The target is tumor necrosis factor receptor superfamily member 10A-like from Branchiostoma, and the sequence used here may be a single domain of it.

Target sequence: MEENEEKADVQKYFDKVINEVSHKWDDLARKLGFNENNIKGIKTDQPDQDHRCREVLDRWRNREGRKATLQVLKQALINIDEQATAESLEGA

The site is mostly helical and rich in acidic side chains. It takes in target K16 and E20, along with a stretch from around I78 to A92 where a loop carrying D81 and E82 links two helices. The binder is a 92-residue minibinder that meets this surface with helices 1, 2 and 4.

Starting binder: SLEEKLLEEELNEIRQILLPLYRIFARIVLKNGLTEDEAVKMWKRAQAGDDVQWAEEYIKNFSPEDQEIVRKLLRLAIILSKRIREIKELLQ

Co-folded model of the target and the binder:
């Protein structure tokens, strides 16, 4: 029996988030539970906003596992005033 | 402080209001043949700006009724987003 199609991986939404929200990668990180030391390290280690945003999303997904849900990502986007992006993820 | 808590509550309420307003906006522009990417771009432009004149090229072929509804929704996005920025300044 195939396990858990209900657990559709949130990773499929990351490209859209990066494309639309990478200029706020640090605000997004804060709403996803990153502290300022984490953010400073990502800024130092990654060359631009797109890579920084992807690193945030990848670390969040890896840290939270099954708790890294679409609903959590959407709420974080709403909390940085990116409601349009958050709502558009529903169309996927 | 109490004042800060009231401002944070107002910020949350505005964010909750923007979501259904975007949904109505998106439904109208998608119905009229715009893409989801165009809907997101238009909304984010309104949130960052102070007029709706630029929207005329996107909506010129909509019915007069749909044009007026879209103008009003974009103007609400402007007004509410300006209040968000004001609240964020007050909370700094």
């Amino acid at each position: 029996m195939e396990e858990n199609e209900e657990k559709a991986d949130v990773q499929k939404y990351f490209d859209k988030v990066i494309n639309e929200v990478s200029h706020k990668w640090d605000d997004l990180a804060r709403k996803l539970g990153f502290n300022e030391n984490n953010i400073k390290g990502i800024k130092t280690d990654q060359p631009d906003q797109d890579h920084r945003c992807r690193e945030v999303l990848d670390r969040w997904r890896n840290r939270e596992g099954r708790k890294a849900t679409l609903q959590v990502l959407k709420q974080a986007l709403i909390n940085i005033d990116e409601q349009a992006t958050a709502e558009s993820l529903e169309g996927a | 402080s109490l004042e800060e808590k009231l401002l944070e509550e107002e910020l949350n309420e505005i964010r909750q209001i923007l979501l259904p307003l975007y949904r109505i906006f998106a439904r109208i522009v998608l119905k009229n043949g715009l893409t989801e990417d165009e809907a997101v771009k238009m909304w984010k432009r309104a949130q960052a700006g102070d007029d709706v004149q630029w929207a005329e090229e996107y909506i010129k072929n909509f019915s007069p009724e749909d044009q007026e509804i879209v103008r009003k929704l974009l103007r609400l996005a402007i007004i509410l987003s300006k209040r968000i920025r004001e609240i964020k300044e007050l909370l700094q």

All structures and binding changes described here are computed predictions, not measurements. Each round mutates the binder in its best form so far, called the baseline, and is compared with it.

## Round 1

If we introduce Y22F, V40Y and W43Q, we see much looser predicted binding. In the baseline, all three positions pack against target A84, and binder Y22 also touches target E87. The variant cannot be placed reliably, so disrupted packing around that alanine is only an inference.

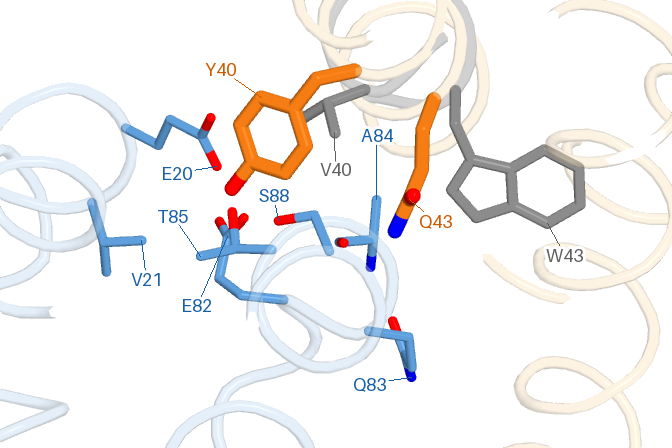
V40Y and W43Q laid onto the baseline pose near target E20, Q83 and A84, with old side chains gray, new ones orange and target residues blue. These views use one predicted model apiece and draw its polar contacts as dashes; the discussion ignores those that don't recur across predictions.

## Round 2

Together, R15N, L19R and K44Y are predicted to weaken binding greatly. They remove the positive charges that pair with target D81 and E82, and replace the leucine lying against target I78 and E87. Any of these losses could matter, but there is no dependable structure of the new complex.

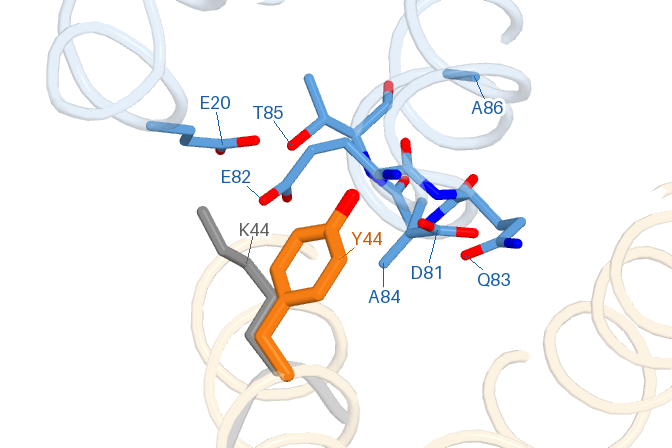
K44Y overlaid on the baseline pose, near target E20 and E82.

## Round 3

Binding-wise, the R23Y and E36T variant is modelled as impaired. Binder T36 still packs against target S88, but Y23 only grazes target E87, where arginine makes a salt bridge. Losing that charge pair is the likelier cause.

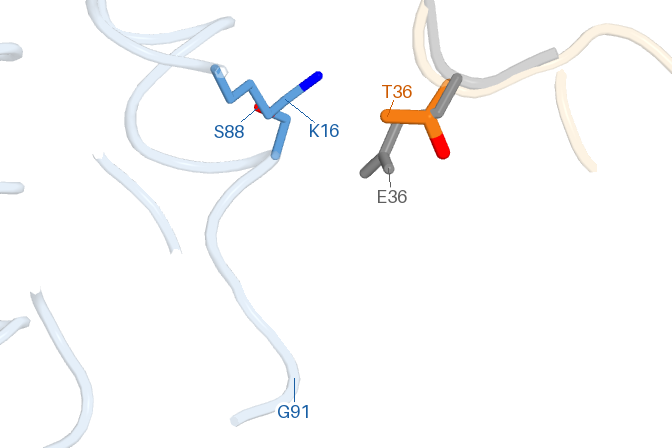
E36T with target K16, S88 and G91.

## Round 4

The binder bearing L19R, K44F and Q47N is expected to stick far less well than the baseline. Its placement is uncertain. Phenylalanine can reproduce neither the salt bridge from binder K44 to target E82 nor its hydrogen bond to the target E20 backbone, though the other mutations may contribute.

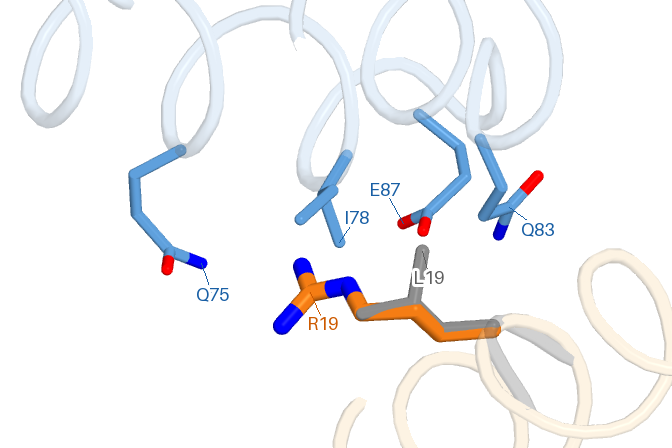
L19R overlaid on the baseline pose, near target I78, Q83 and E87.

## Round 5

Prediction places Y22W, E36H and K44H far below the baseline. The original residues touch target A84 and E87, S88, and E20 and E82, respectively. No reliable complex emerges, but histidine, being mostly uncharged, is plausibly a poor substitute for lysine beside an acid.

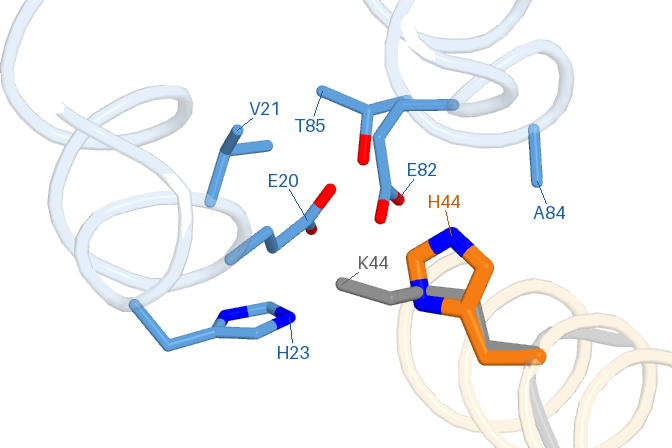
K44H on the baseline pose, with target E20, H23 and E82.

## Round 6

Carrying R15F, L19P and K88A, the binder forms a far weaker predicted interaction than the baseline. Binder R15 and K88 both form salt bridges with target D81, which their replacements cannot do, and proline may distort helix 1. Without a trustworthy structure, both explanations remain tentative.

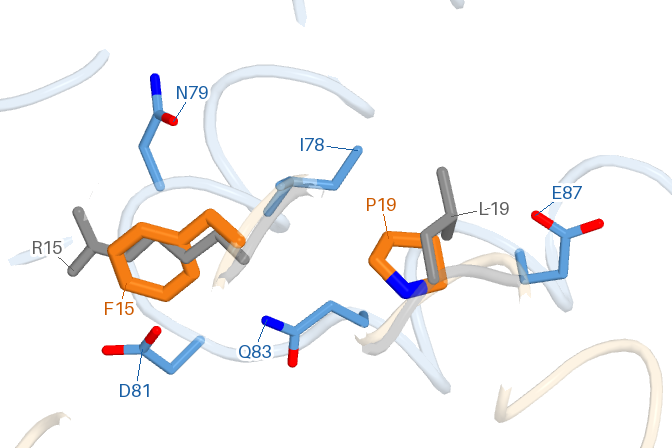
R15F and L19P on the baseline pose, with target I78, N79 and D81.

## Round 7

If we introduce L19Y and V40Q, predicted binding holds about steady. Binder Y19 keeps the packing against target I78 and E87, reaches Q83 and hydrogen-bonds to E87. Binder Q40 stays against target A84 and adds a hydrogen bond to target E20.

Meanwhile, binder W43 moves from target A84 to Q83, and binder D37 loses its salt bridge to target K16. Gains and losses may cancel, and neither mutation is kept.

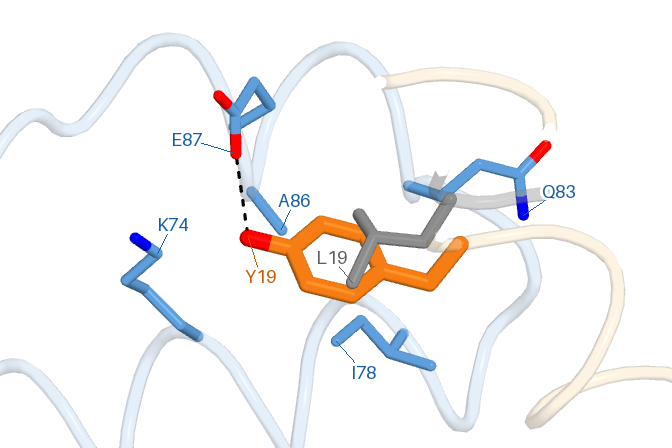
L19Y among target I78, Q83 and E87.

## Round 8

The combination of R15Q, L19E and D37E is predicted to weaken binding. Binder Q15 offers target D81 a hydrogen bond in place of a salt bridge, while binder E19 puts a negative charge beside target E87. Both changes probably suit this acidic surface poorly. Binder E36 takes over the pairing with target K16 from position 37, and binder Q47 loses its hydrogen bond to target Q83.

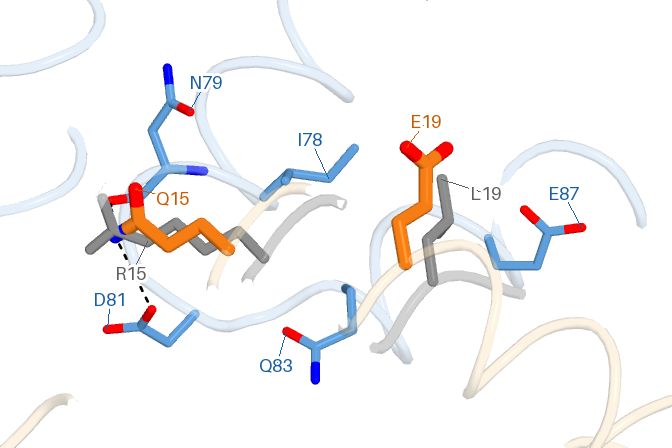
R15Q and L19E facing target I78, D81 and E87.

## Round 9

In predicted binding, the L19M, Y22K and K44R variant is severely impaired. Lysine removes the aromatic ring lying against target A84 and E87, while arginine keeps the charge near target E82 but changes its shape and reach. The complex is too uncertain to show which mutation matters.

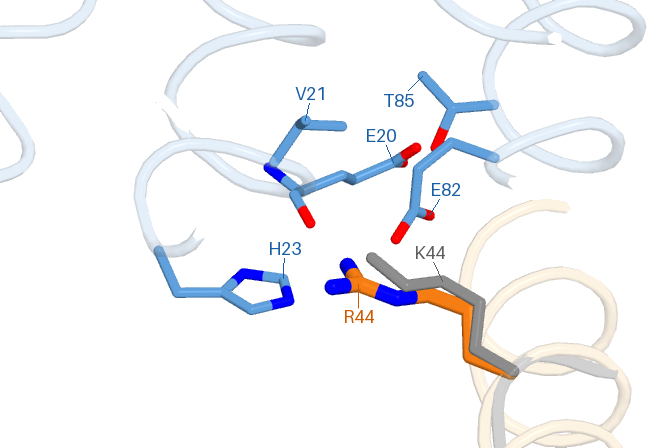
K44R laid onto the baseline pose, near target E20 and E82.

## Round 10

The binder bearing R15M and Y22V is expected to stick about as well as the baseline, which stays in place. Binder M15 packs against target N79 and D81, and binder V22 against target Q83 and A84. Target D81 loses its salt bridges to positions 15 and 88 but gains a hydrogen bond from binder Q47. Packing and neutral hydrogen bonding can apparently stand in for those charge pairs.

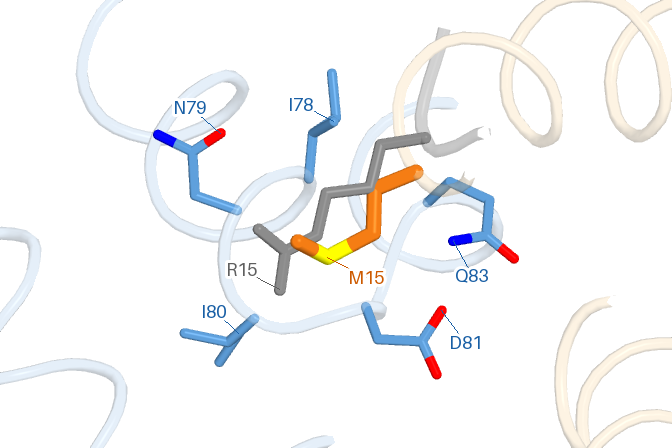
R15M beside target N79 and D81.

## Round 11

The computed ranking puts L18T, K44T and K88H far below the baseline. They shorten the side chain against target Q83 and remove the lysines paired with target E82 and D81, leaving no credible placement. Since round 10 tolerates losing the binder K88 salt bridge, suspicion falls more on positions 44 and 18.

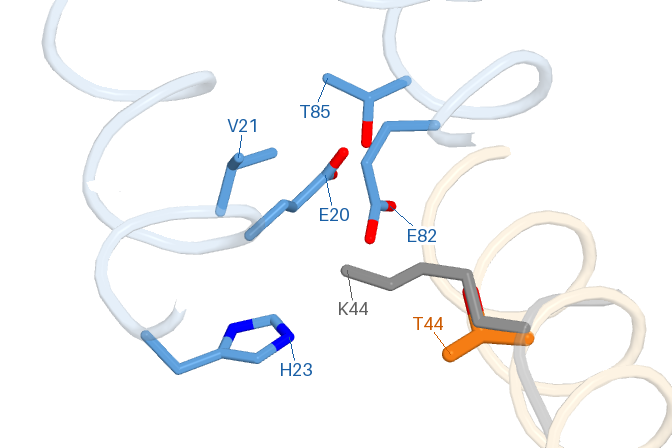
K44T on the baseline pose, with target E20, V21 and E82.

## Round 12

Carrying L30K and R45Q, the binder forms a stronger predicted interaction than the baseline. Neither position has a lasting contact with the target before or after, so contacts do not explain the gain. Both mutations are carried forward in the new baseline.

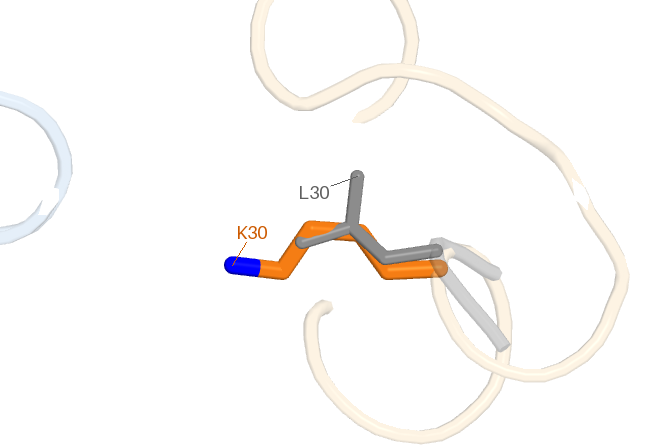
L30K, with no target residue close enough to be drawn.

## Round 13

If we introduce L19F, D37K and I84Y, we see looser predicted binding. The binder also sits differently: F19 lies against target D50, H51 and R54 instead of I78, and binder Y84 hydrogen-bonds to target D50 instead of packing against D81. Binder K37 loses the salt bridge that aspartate makes with target K16. The move suggests that this combination fits the original site poorly.

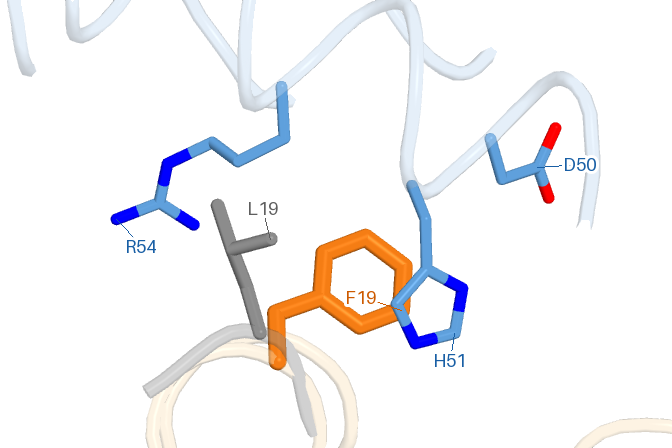
L19F near target D50, H51 and R54, with the old binder laid onto the new pose.

## Round 14

R15Y and L19Y are predicted to leave binding about unchanged, and are not kept. The binder shifts, with Y15 packing against target I78, N79 and D81 but lacking arginine's salt bridge and hydrogen bond. Binder Y19 packs more broadly than leucine and hydrogen-bonds to target K74 and E87. As in round 7, binder D37 parts from target K16 and binder W43 from target A84, so tyrosine at 19 may simply trade one set of contacts for another.

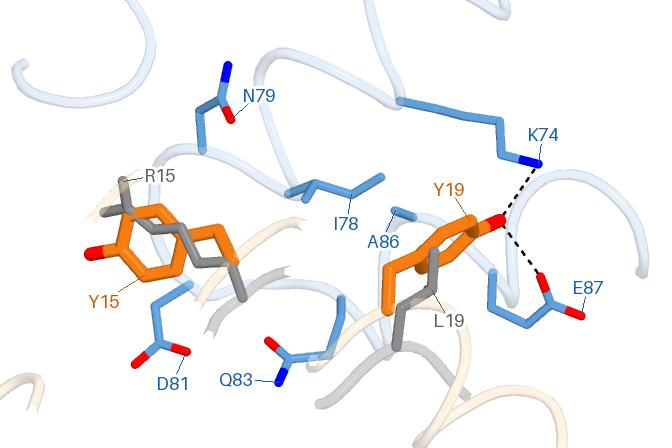
R15Y and L19Y with target K74, I78, D81 and E87.

## Round 15

Binding-wise, the E36L, Q47L and K88Y variant is modelled as essentially unchanged. Binder L36 touches target G91 as well as S88, and binder Y88 replaces the salt bridge to target D81 with a hydrogen bond. Binder L47 gives up hydrogen bonds to target D81 and Q83, perhaps offset by a new one from binder W43 to target Q83. The baseline stands.

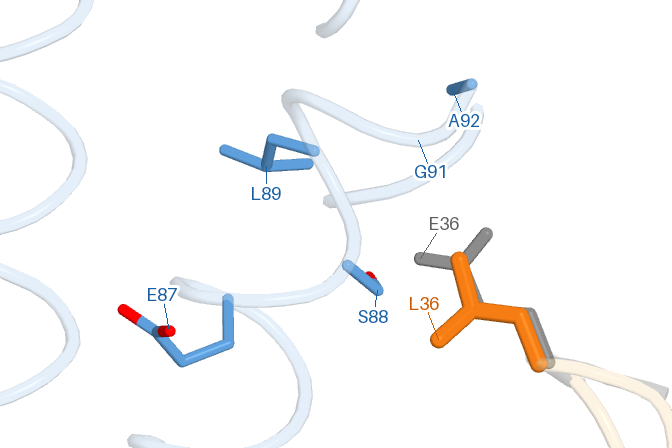
E36L beside target S88 and G91.

## Round 16

The binder bearing V40H, W43Y and K44H is expected to hold the target far more weakly than the baseline. These mutations reshape the face of helix 2 that covers target A84 and reaches target E20 and E82. The new contacts cannot be established, but the result matches the earlier variants lacking binder K44.

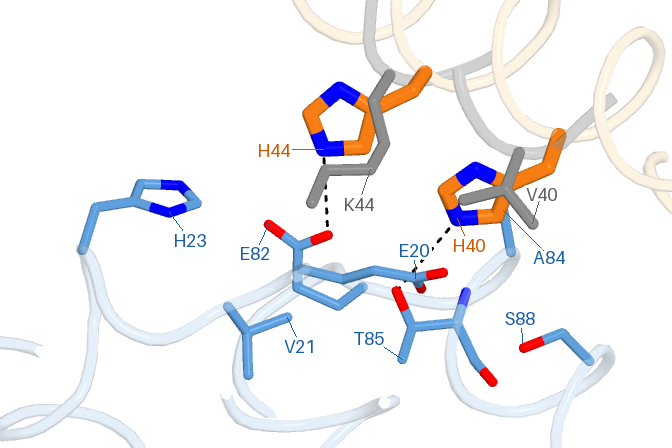
V40H and K44H near target E20, E82 and A84.

## Round 17

Prediction ranks L19F, R23M and K44R far below the baseline. Methionine removes the salt bridge to target E87, phenylalanine adds bulk near target I78, and no reliable complex results. K44R again accompanies a large loss, hinting that positive charge alone is not enough there, although the other mutations could also be responsible.

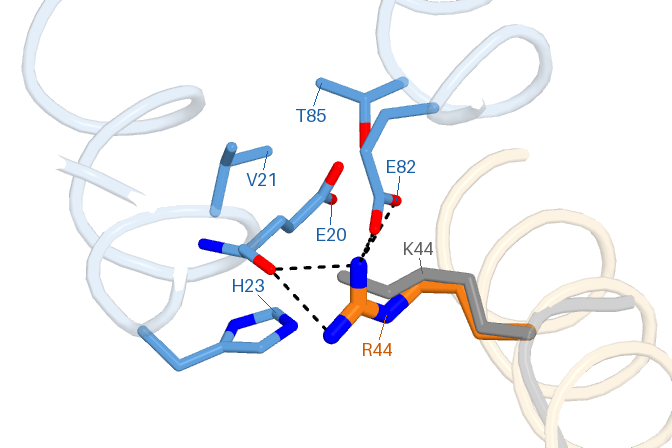
K44R with target E20, H23 and E82.

## Round 18

Carrying L18M, E36R and W43F, the binder forms a stronger predicted interaction than the baseline. Binder M18 and F43 preserve the packing against target Q83 and A84, respectively. Target Q83 also gains packing from binder L19 and a hydrogen bond with the backbone of binder R15.

Binder R36 extends beyond target S88 to K16 and A92. This brings like charges together, and binder D37 loses its salt bridge to target K16, but the added contacts plausibly outweigh those costs. All three mutations enter the baseline, and none can be credited alone.

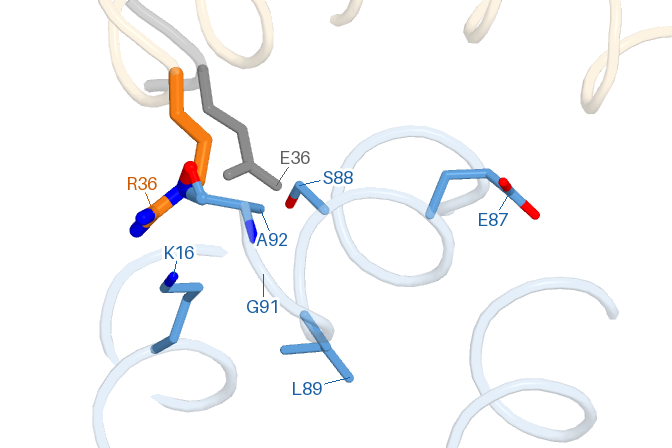
E36R among target K16, S88 and A92.

## Round 19

If we introduce L19E and R36N, we see much looser predicted binding. Binder E19 still touches target I78 but stops packing against Q83 and E87, and probably repels the latter, as in round 8. The shorter binder N36 hydrogen-bonds to the target S88 backbone but no longer reaches target K16 or A92. The backbone of binder R15 loses its bond to target Q83, and the restored salt bridge from binder D37 to target K16 apparently cannot compensate. Neither mutation is kept.

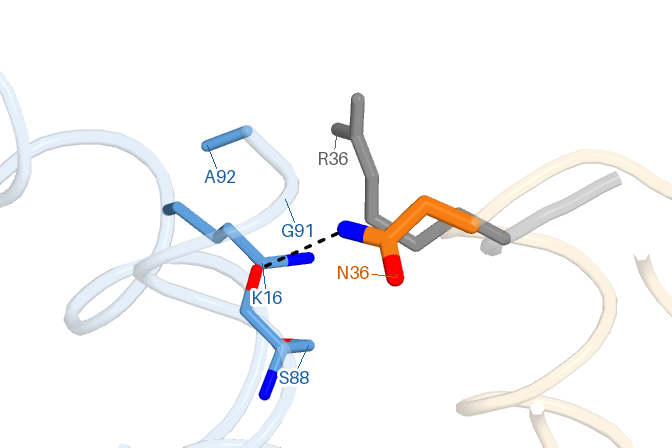
R36N with target K16, S88 and A92.

## The resulting design

The best design overall comes from round 18. It carries L18M, L30K, E36R, W43F and R45Q, has a confidently modelled interface, and is predicted to bind far better than the start.

Final binder: SLEEKLLEEELNEIRQIMLPLYRIFARIVKKNGLTRDEAVKMFKQAQAGDDVQWAEEYIKNFSPEDQEIVRKLLRLAIILSKRIREIKELLQ

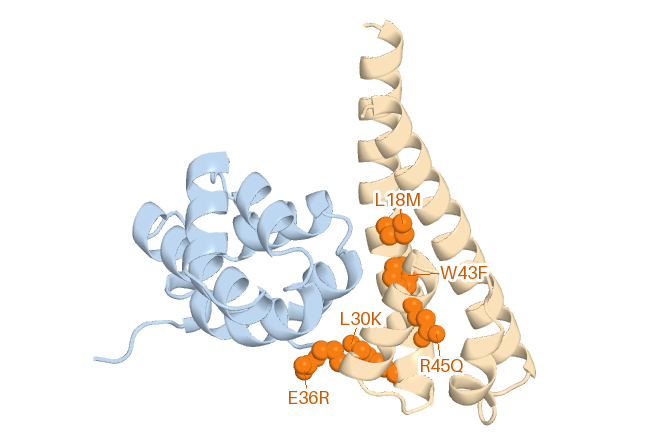
The whole final complex, with the target pale blue, the binder pale orange and the side chains that differ from the start as orange spheres.

## What the target wants from a binder

The predictions favor a largely nonpolar patch over target I78, Q83 and A84, supplied by binder M18, L19, Y22, V40 and F43. There is some latitude: tyrosine at 19, valine at 22 and glutamine at 40 each appear in variants that match their baseline.

Around this patch, they favor positive side chains facing the target's acids. Lysine at binder position 44, which reaches target E82 and the E20 backbone, looks the most important to keep. Every variant replacing it fares far worse, even with arginine, though it is never changed alone. Binder R23 also seems worth keeping opposite target E87.

Target D81 appears more flexible in its partners. Binder R15 and K88 pair with it and binder I84 packs against it, but methionine or tyrosine at 15 and tyrosine at 88 are tolerated in the combinations tried. The hydrogen bond from binder Q47 to target Q83 likewise seems replaceable. At binder position 36, the favored design has a long arginine spanning target K16, S88 and A92. It also retains binder K30 and Q45, whose joint benefit is unexplained.

The predictions argue against glutamate at binder position 19 beside target E87, and arginine, proline and phenylalanine there also occur only in poorer variants. They further suggest caution in shortening binder R36 or reshaping several of the side chains around target A84 at once.